Designing a minibinder against the small subunit of nitrite reductase

The starting design is a helical minibinder of 86 residues that lays its third and fourth helices across strands and loops of the target, the small subunit of assimilatory nitrite reductase [NAD(P)H] from Pseudomonadota. All structures and effects on binding here are computed, so they are plausible guesses and not measurements.

Target sequence: MSTSHWTPVCTQSEIPALGARRVRRPDGVDIALFRTASDRIYALLDRCPHKGGPLSQGIVFGESVACPLHNWTIRLDDGRAQAPDEGCTPAFAVKVEGEQVYLRSDQLHASITEMHAAHCDGAACASAD

Starting design: SLEALLEALLRGEITFEQFLEALRRMLRRVRSDEEYARYFRIMRKGFARMYYGMDPEELSEEQWMDIMRDMREFYREVERERAAQQ

The two are predicted to dock like this:
């Protein structure tokens, strides 16, 4: 049995415009899939780099999301906080073919530590306070 | 200006409803993430003061989630109106 490179996770229509849908991970913190007003799809770990706020419950605006706990602005394309805020949360590769949304299978199953090191090297990550 | 609008609200010269209506008109013209972020910073000050009599830095996490929920719905209404007018 070969491992798929891309895992189908939902359809584009299942992600609310200016909103998010969560994809469960077996190892804890979920992935948030965001849909912008221009129908771009992005994926971030559902954990703000500040205090771990659930980004999926934030305000999606432009190509960013405002964390619901303290209004930190996080860029959707790379998971980095916009100045003057700091930090980074892992971003996940997304592929959309027709209506089908995919995540890279290796990233979906990677540990949070591996994802942070790969995508946010040198940036602070949120602790689970 | 956006700062003048907030000051008018805080001095009681306009109602919260008037504050939001002015913001609604201004938000329709915003085109950059940086401008949106600036508007959200002003909005949170208005909401925190009107809901709780506090500056945002004084709010509990539950109070933050409360105002951010209402800010989110307000913003989504603005975007729905913008889309309907195009």
């Amino acid at each position: 049995m070969s491992t798929s490179h891309w895992t189908p996770v939902c359809t584009q229509s299942e992600i609310p415009a200016l909103g998010a849908r969560r994809v469960r991970r077996p190892d804890g913190v979920d992935i948030a899939l965001f849909r912008t007003a221009s129908d771009r799809i992005y994926a971030l770990l559902d954990r703000c780099p500040h205090k771990g706020g659930p980004l999926s419950q934030g305000i999606v605006f432009g190509e960013s999301v405002a964390c619901p706990l303290h209004n930190w602005t996080i860029r959707l394309d790379d998971g980095r906080a916009q100045a003057p805020d700091e930090g980074c949360t892992p971003a996940f590769a997304v592929k959309v073919e027709g209506e089908q949304v995919y995540l890279r299978s290796d990233q979906l199953h990677a540990s949070i530590t591996e994802m942070h090191a790969a995508h946010c090297d040198g940036a602070a990550c949120a602790s689970a306070d | 200006s956006l700062e003048a609008l907030l000051e008018a609200l805080l001095r009681g010269e306009i109602t919260f409803e008037q504050f939001l209506e002015a913001l609604r008109r201004m938000l329709r013209r915003v085109r950059s993430d940086e401008e949106y972020a600036r508007y959200f910073r002003i909005m949170r000050k208005g909401f925190a003061r009107m809901y709780y009599g506090m500056d945002p830095e004084e709010l509990s996490e539950e109070q933050w989630m409360d105002i951010m929920r209402d800010m989110r719905e307000f913003y989504r209404e603005v975007e729905r109106e913008r889309a309907a007018q195009q």

The binder's Tyr36, Phe40, Met68, Met71 and Tyr75 cover two hydrophobic strand residues of the target, Ile59 and Phe61. Early in helix 4, Glu61, Trp64 and Met65 meet the target loop around Leu69, while further along Arg76 and Glu79 reach target Leu18. Each step mutates the baseline, meaning the best binder so far.

Step 1, D33F/R44Y, is expected to reduce affinity sharply. On helix 3, Asp33 hydrogen-bonds to target Ser64 and the Glu63 backbone, and Arg44 rests against target Asn71. Phenylalanine cannot make those bonds, but the variant has no reliable placement, and either mutation could be responsible.

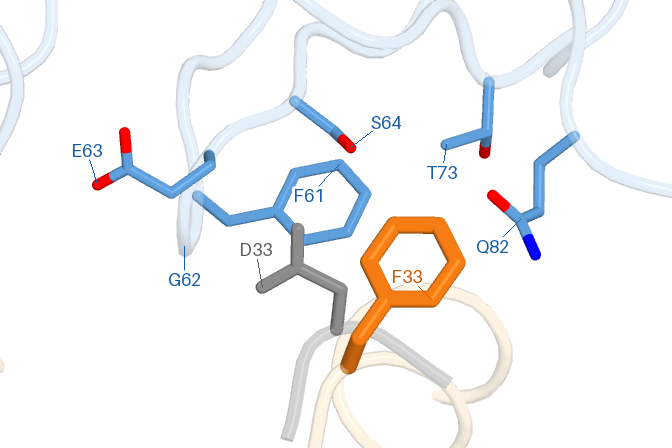
D33F beside target Gly62, Glu63 and Ser64, with the old side chain gray, the new one orange and target residues blue. Each close-up shows one of several predicted models, with close polar atoms joined by dashes; the description keeps to bonds found in a majority of the models.

In step 2, F40Y/R44K, predicted binding is greatly reduced. Binder Phe40 lies on target Ile59 and Phe61 and gains a hydroxyl, while position 44 keeps its charge but loses the flat guanidinium group. Both changes look conservative, and without a dependable pose the cause stays open.

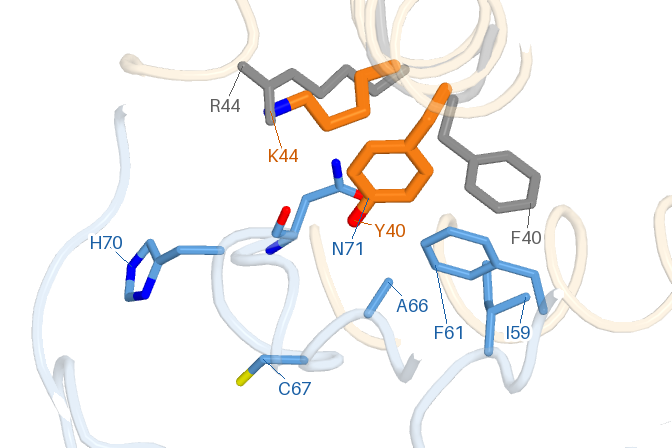
F40Y/R44K laid onto the baseline pose, near target Ile59, Phe61 and Asn71.

Step 3, R44N/R72V, underperforms in silico. Arg72, on helix 4, hydrogen-bonds to the backbone of target Gln57 and leans on Ile59. Valine cannot supply that bond, and both replacements are shorter than arginine, so lost reach may matter, although their contacts are uncertain.

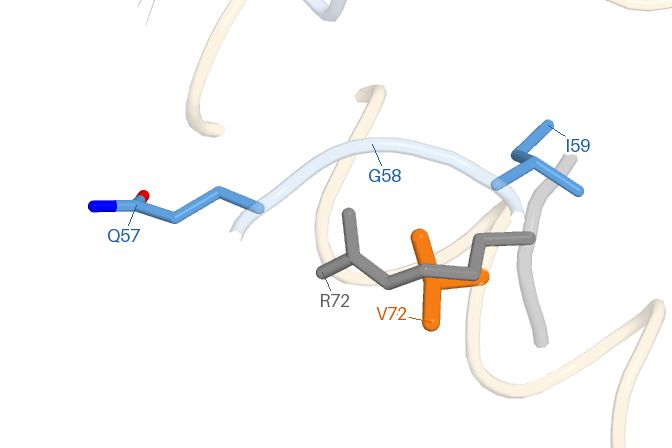
R72V with target Gln57, Gly58 and Ile59.

Step 4 makes D33E alone, which is predicted to be damaging. The charge stays, but an extra methylene moves the carboxylate outward. No clear pose emerges; plausibly the hydrogen bonds to target Glu63 and Ser64 depend on aspartate's length.

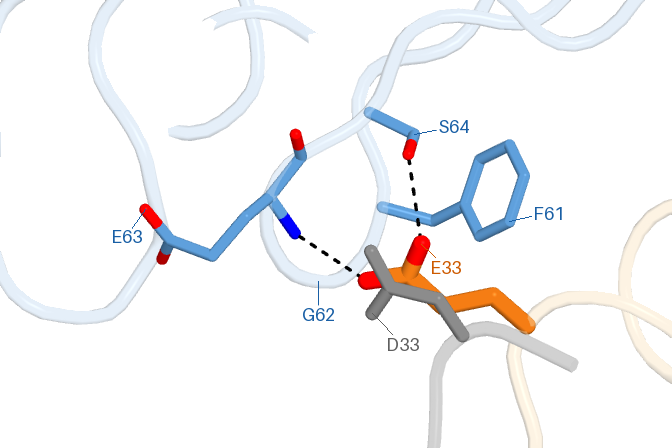
D33E next to target Gly62, Glu63 and Ser64.

With R44W, step 5 is expected to reduce affinity severely. A rigid indole replaces the flexible, charged chain beside target Asn71. The binder cannot be placed reliably, but this single mutation suggests that the site needs arginine's polarity or lacks room for a large ring.

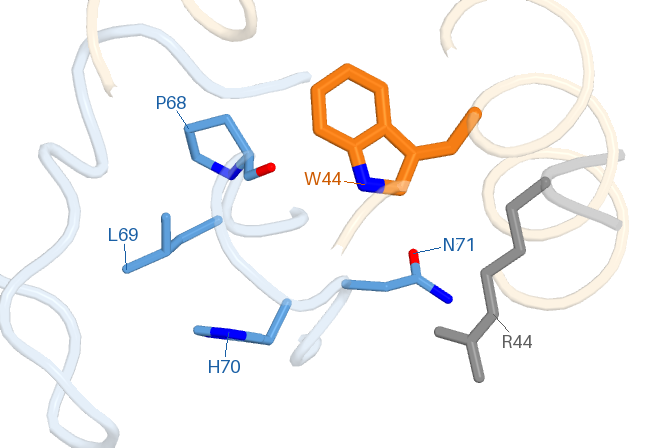
R44W beside target Leu69, His70 and Asn71.

Step 6, R72M/Y75E, underperforms badly in silico. Methionine gives up the bond to the target's Gln57 backbone, and glutamate puts a charge where Tyr75 covered target Ile59 and Phe61. Either could account for the lack of a settled pose.

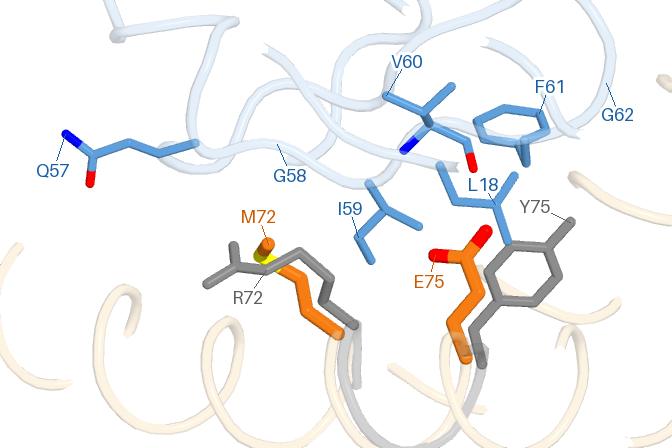
R72M/Y75E laid onto the baseline pose, with target Gln57, Ile59 and Phe61.

M68E, in step 7, is predicted to be highly damaging. Met68 reaches from helix 4 to target Ile59, Pro68 and Asn71. The new arrangement is unresolved, but stripping water from a carboxylate in this largely nonpolar site is probably costly.

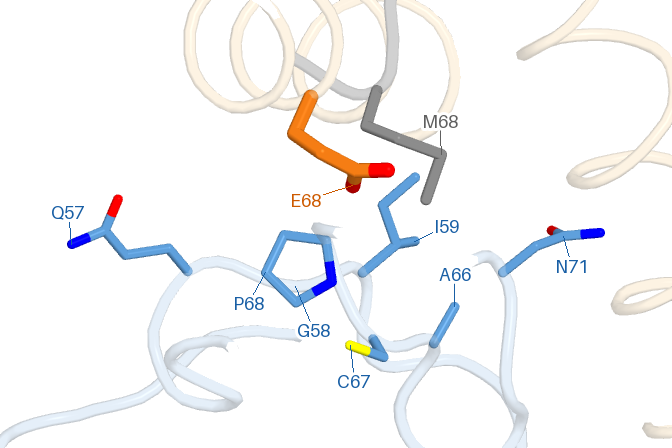
M68E among target Ile59, Pro68 and Asn71.

Step 8 introduces M65F/R76K, and predicted binding is reduced. Binder Met65 fits against target Pro68 and Leu69, and Arg76 hydrogen-bonds to the target's Leu18 backbone. A stiff ring may fit less well, or lysine may fall short; there is no trustworthy pose to decide between them.

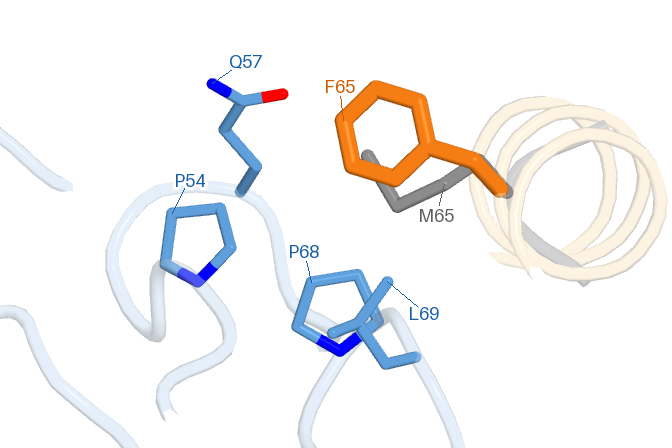
M65F near target Pro54, Pro68 and Leu69.

Step 9, D33L, is expected to reduce affinity. Leucine branches like aspartate but offers no side-chain hydrogen bonds to target Glu63 or Ser64. Its placement is uncertain, yet together with D33E it suggests that both length and polarity count here.

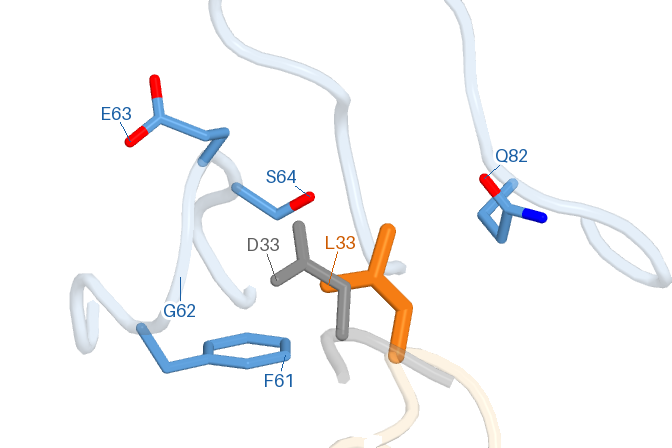
D33L with target Gly62, Glu63 and Ser64.

In step 10, Y36L/W64F underperforms in silico. Leu36 still touches target Phe61, but where Trp64 spanned target Leu69, His70 and Asn71, Phe64 meets only Leu69. Binder Asp33 also loses its bond to Ser64, and Met65 trades target Leu69 for Pro54. A new bond from binder Arg44 to the Leu69 backbone apparently fails to compensate.

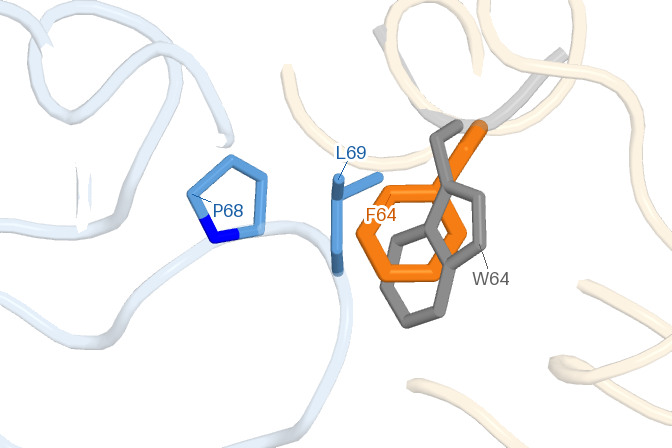
W64F near target Pro68 and Leu69, with the old binder laid onto the new pose.

Step 11, Y36Q, is expected to enhance affinity greatly. On helix 3, Gln36 lies against target Phe61 as tyrosine did, so the contacts alone do not explain the gain. A slimmer side chain may sit more easily beside that ring. Y36Q is carried into the baseline.

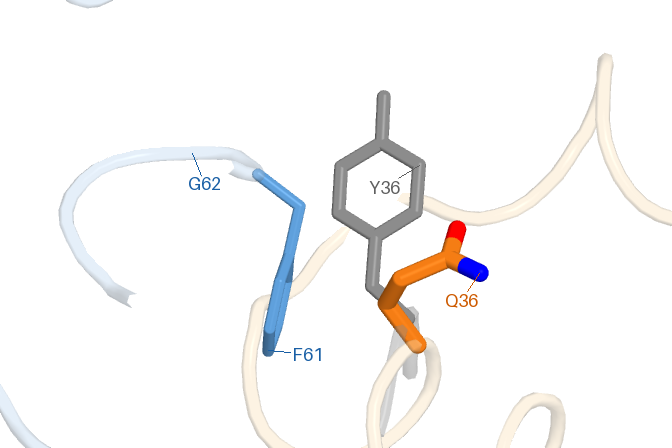
Y36Q beside target Phe61 and Gly62.

With F40Y/M71N in step 12, predicted binding is improved. Tyr40 stays on target Ile59 and Phe61, while the binder's new Asn71 loses methionine's contact with Ile59. Elsewhere, binder Ala37 and Glu79 gain target Phe61 and Met65 gains Pro54, whereas Trp64 leaves target Leu69 and His70, and Arg72 leaves Ile59. This repacking may underlie the benefit, though neither mutation can be credited alone. Both join the baseline, and the contrast with step 2 shows that Tyr40 can be accommodated in a different context.

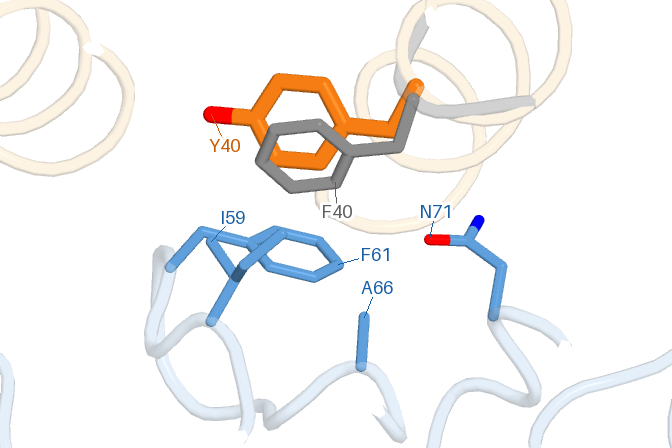
F40Y with target Ile59, Phe61 and Ala66.

Step 13, Q36I/E61D, outperforms the baseline in silico. Ile36 keeps the contact with target Phe61, and Asp61 on helix 4 keeps target Leu69, while binder Ala37 eases away from Phe61. A compact hydrophobic side chain may suit the aromatic ring, but the shorter acid could equally contribute. Both mutations are kept.

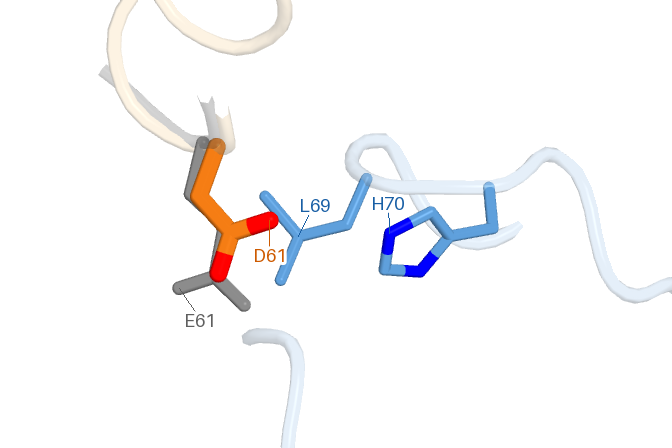
E61D next to target Leu69 and His70.

Step 14, Y40W/R76W, is predicted to be severely damaging. Tryptophan may crowd the site where Tyr40 meets target Ile59 and Phe61. At position 76 it displaces an arginine that now both lies against target Leu18 and bonds to its backbone. No convincing pose is available to separate these effects.

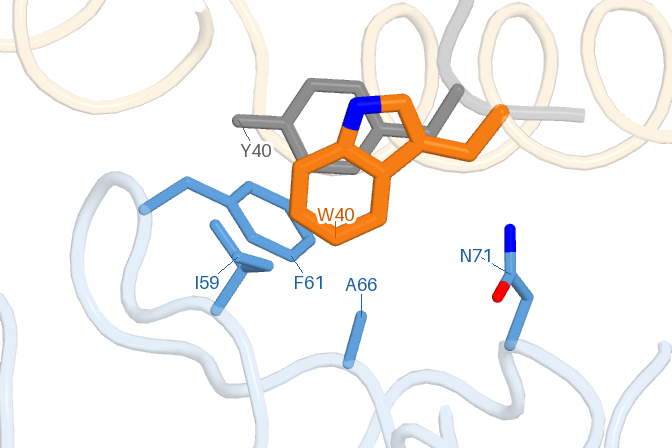
Y40W among target Ile59, Phe61 and Asn71.

For D61V/E79Q, in step 15, predicted binding is much reduced. In the baseline, Asp61 touches target Leu69, and Glu79 contacts target Leu18 and Phe61 while hydrogen-bonding to the Gly62 backbone. Both negative charges disappear, and an amide may reproduce that bond poorly, though the variant's position is uncertain.

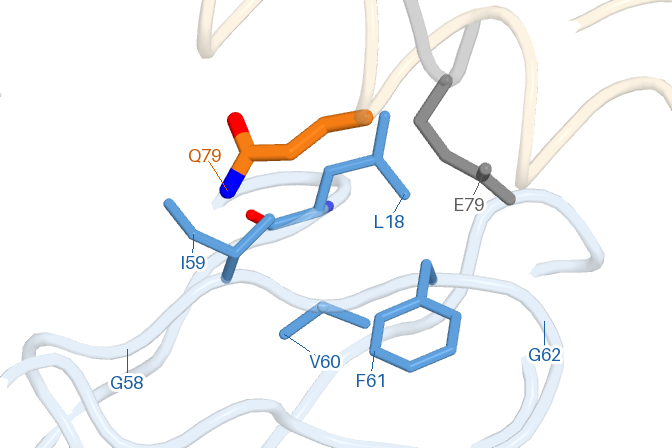
E79Q laid onto the baseline pose, near target Leu18, Phe61 and Gly62.

Step 16, M65G, is expected to reduce affinity sharply. Met65 spreads over target Pro54, Gln57, Pro68 and Leu69, whereas glycine only grazes Pro68. Lost packing is the likely cause, and glycine may also loosen helix 4.

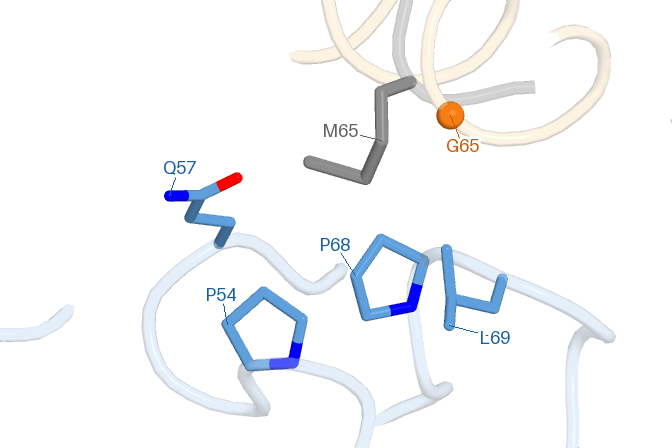
M65G with target Pro54, Gln57, Pro68 and Leu69.

In step 17, R76L/R82D underperforms by a wide margin in silico. Leucine cannot keep arginine's bond to the target's Leu18 backbone. Arg82 only brushes target Gly62, but reversing its charge could still matter, and the new contacts cannot be assigned.

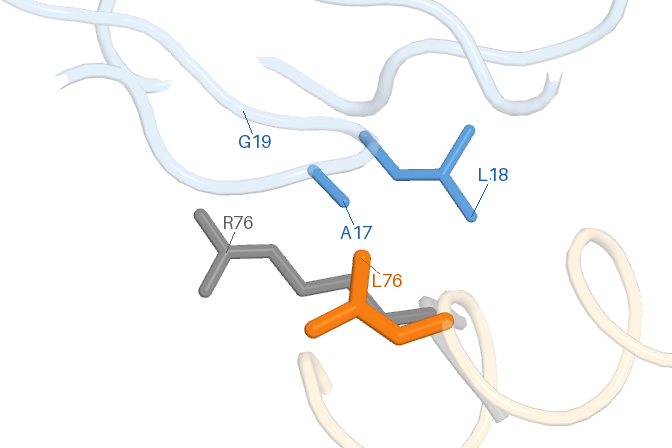
R76L beside target Ala17, Leu18 and Gly19.

Step 18, W64T/E79Y, is predicted to be very damaging. Thr64 still touches target Leu69. Tyr79 meets target Leu18 and Ala37 but gives up Phe61 and the bond to Gly62. Binder Asp33 also loses its bonds to Glu63 and Ser64. These losses seem to outweigh gains such as a bond from binder Arg44 to target Asn71.

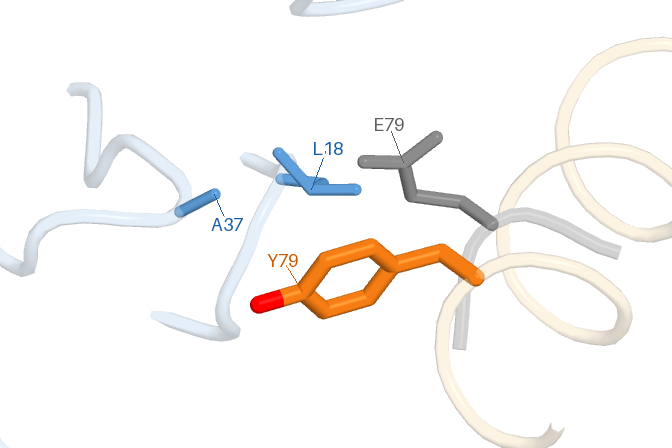
E79Y near target Leu18 and Ala37, with the old binder laid onto the new pose.

With A37D/E79A in step 19, predicted binding is strongly reduced. Ala37 on helix 3 lies just within reach of target Phe61, Asn71 and Thr73, so aspartate may bring charge too near the hydrophobic patch. Alanine at 79 cannot reach the target's Gly62 backbone. Lacking a reliable pose, both explanations remain possible.

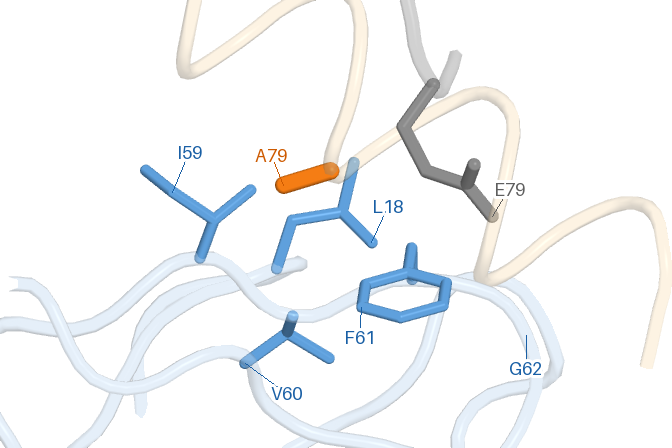
E79A laid onto the baseline pose, with target Leu18, Phe61 and Gly62.

The best design comes from step 13 and far outperforms the start in silico, with a confidently modelled interface. Its net mutations are Y36I/F40Y/E61D/M71N.

Final design: SLEALLEALLRGEITFEQFLEALRRMLRRVRSDEEIARYYRIMRKGFARMYYGMDPEELSDEQWMDIMRDNREFYREVERERAAQQ

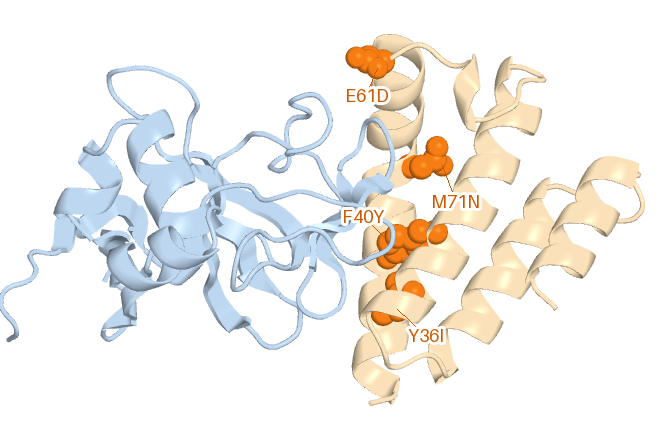
The final complex, with the target pale blue, the binder pale orange and side chains that differ from the start as orange spheres.

The predictions favor a binder that covers target Ile59 and Phe61 with mostly hydrophobic side chains: aromatic rings at 40 and 75 and methionine at 68. Position 36 does better with glutamine than tyrosine, and holds isoleucine in the best design. Position 71 need not touch the target. Beside this patch, Met65 supplies flexible packing against the target's loops, with binder Asp61 and Trp64 on Leu69.

Around that core, the predictions favor polar side chains of suitable length to reach the target's backbone: Asp33 for Glu63, Arg44 for Pro68 and Leu69, Arg72 for Gln57, Arg76 for Leu18 and Glu79 for Gly62. Single mutations argue against a longer or nonpolar residue at 33, tryptophan at 44, glycine at 65 and an acid at 68. Paired mutations suggest, less directly, avoiding an acid at 37 or 75, tryptophan at 40, a smaller residue at 64, and the replacement of Arg72, Arg76 or Glu79.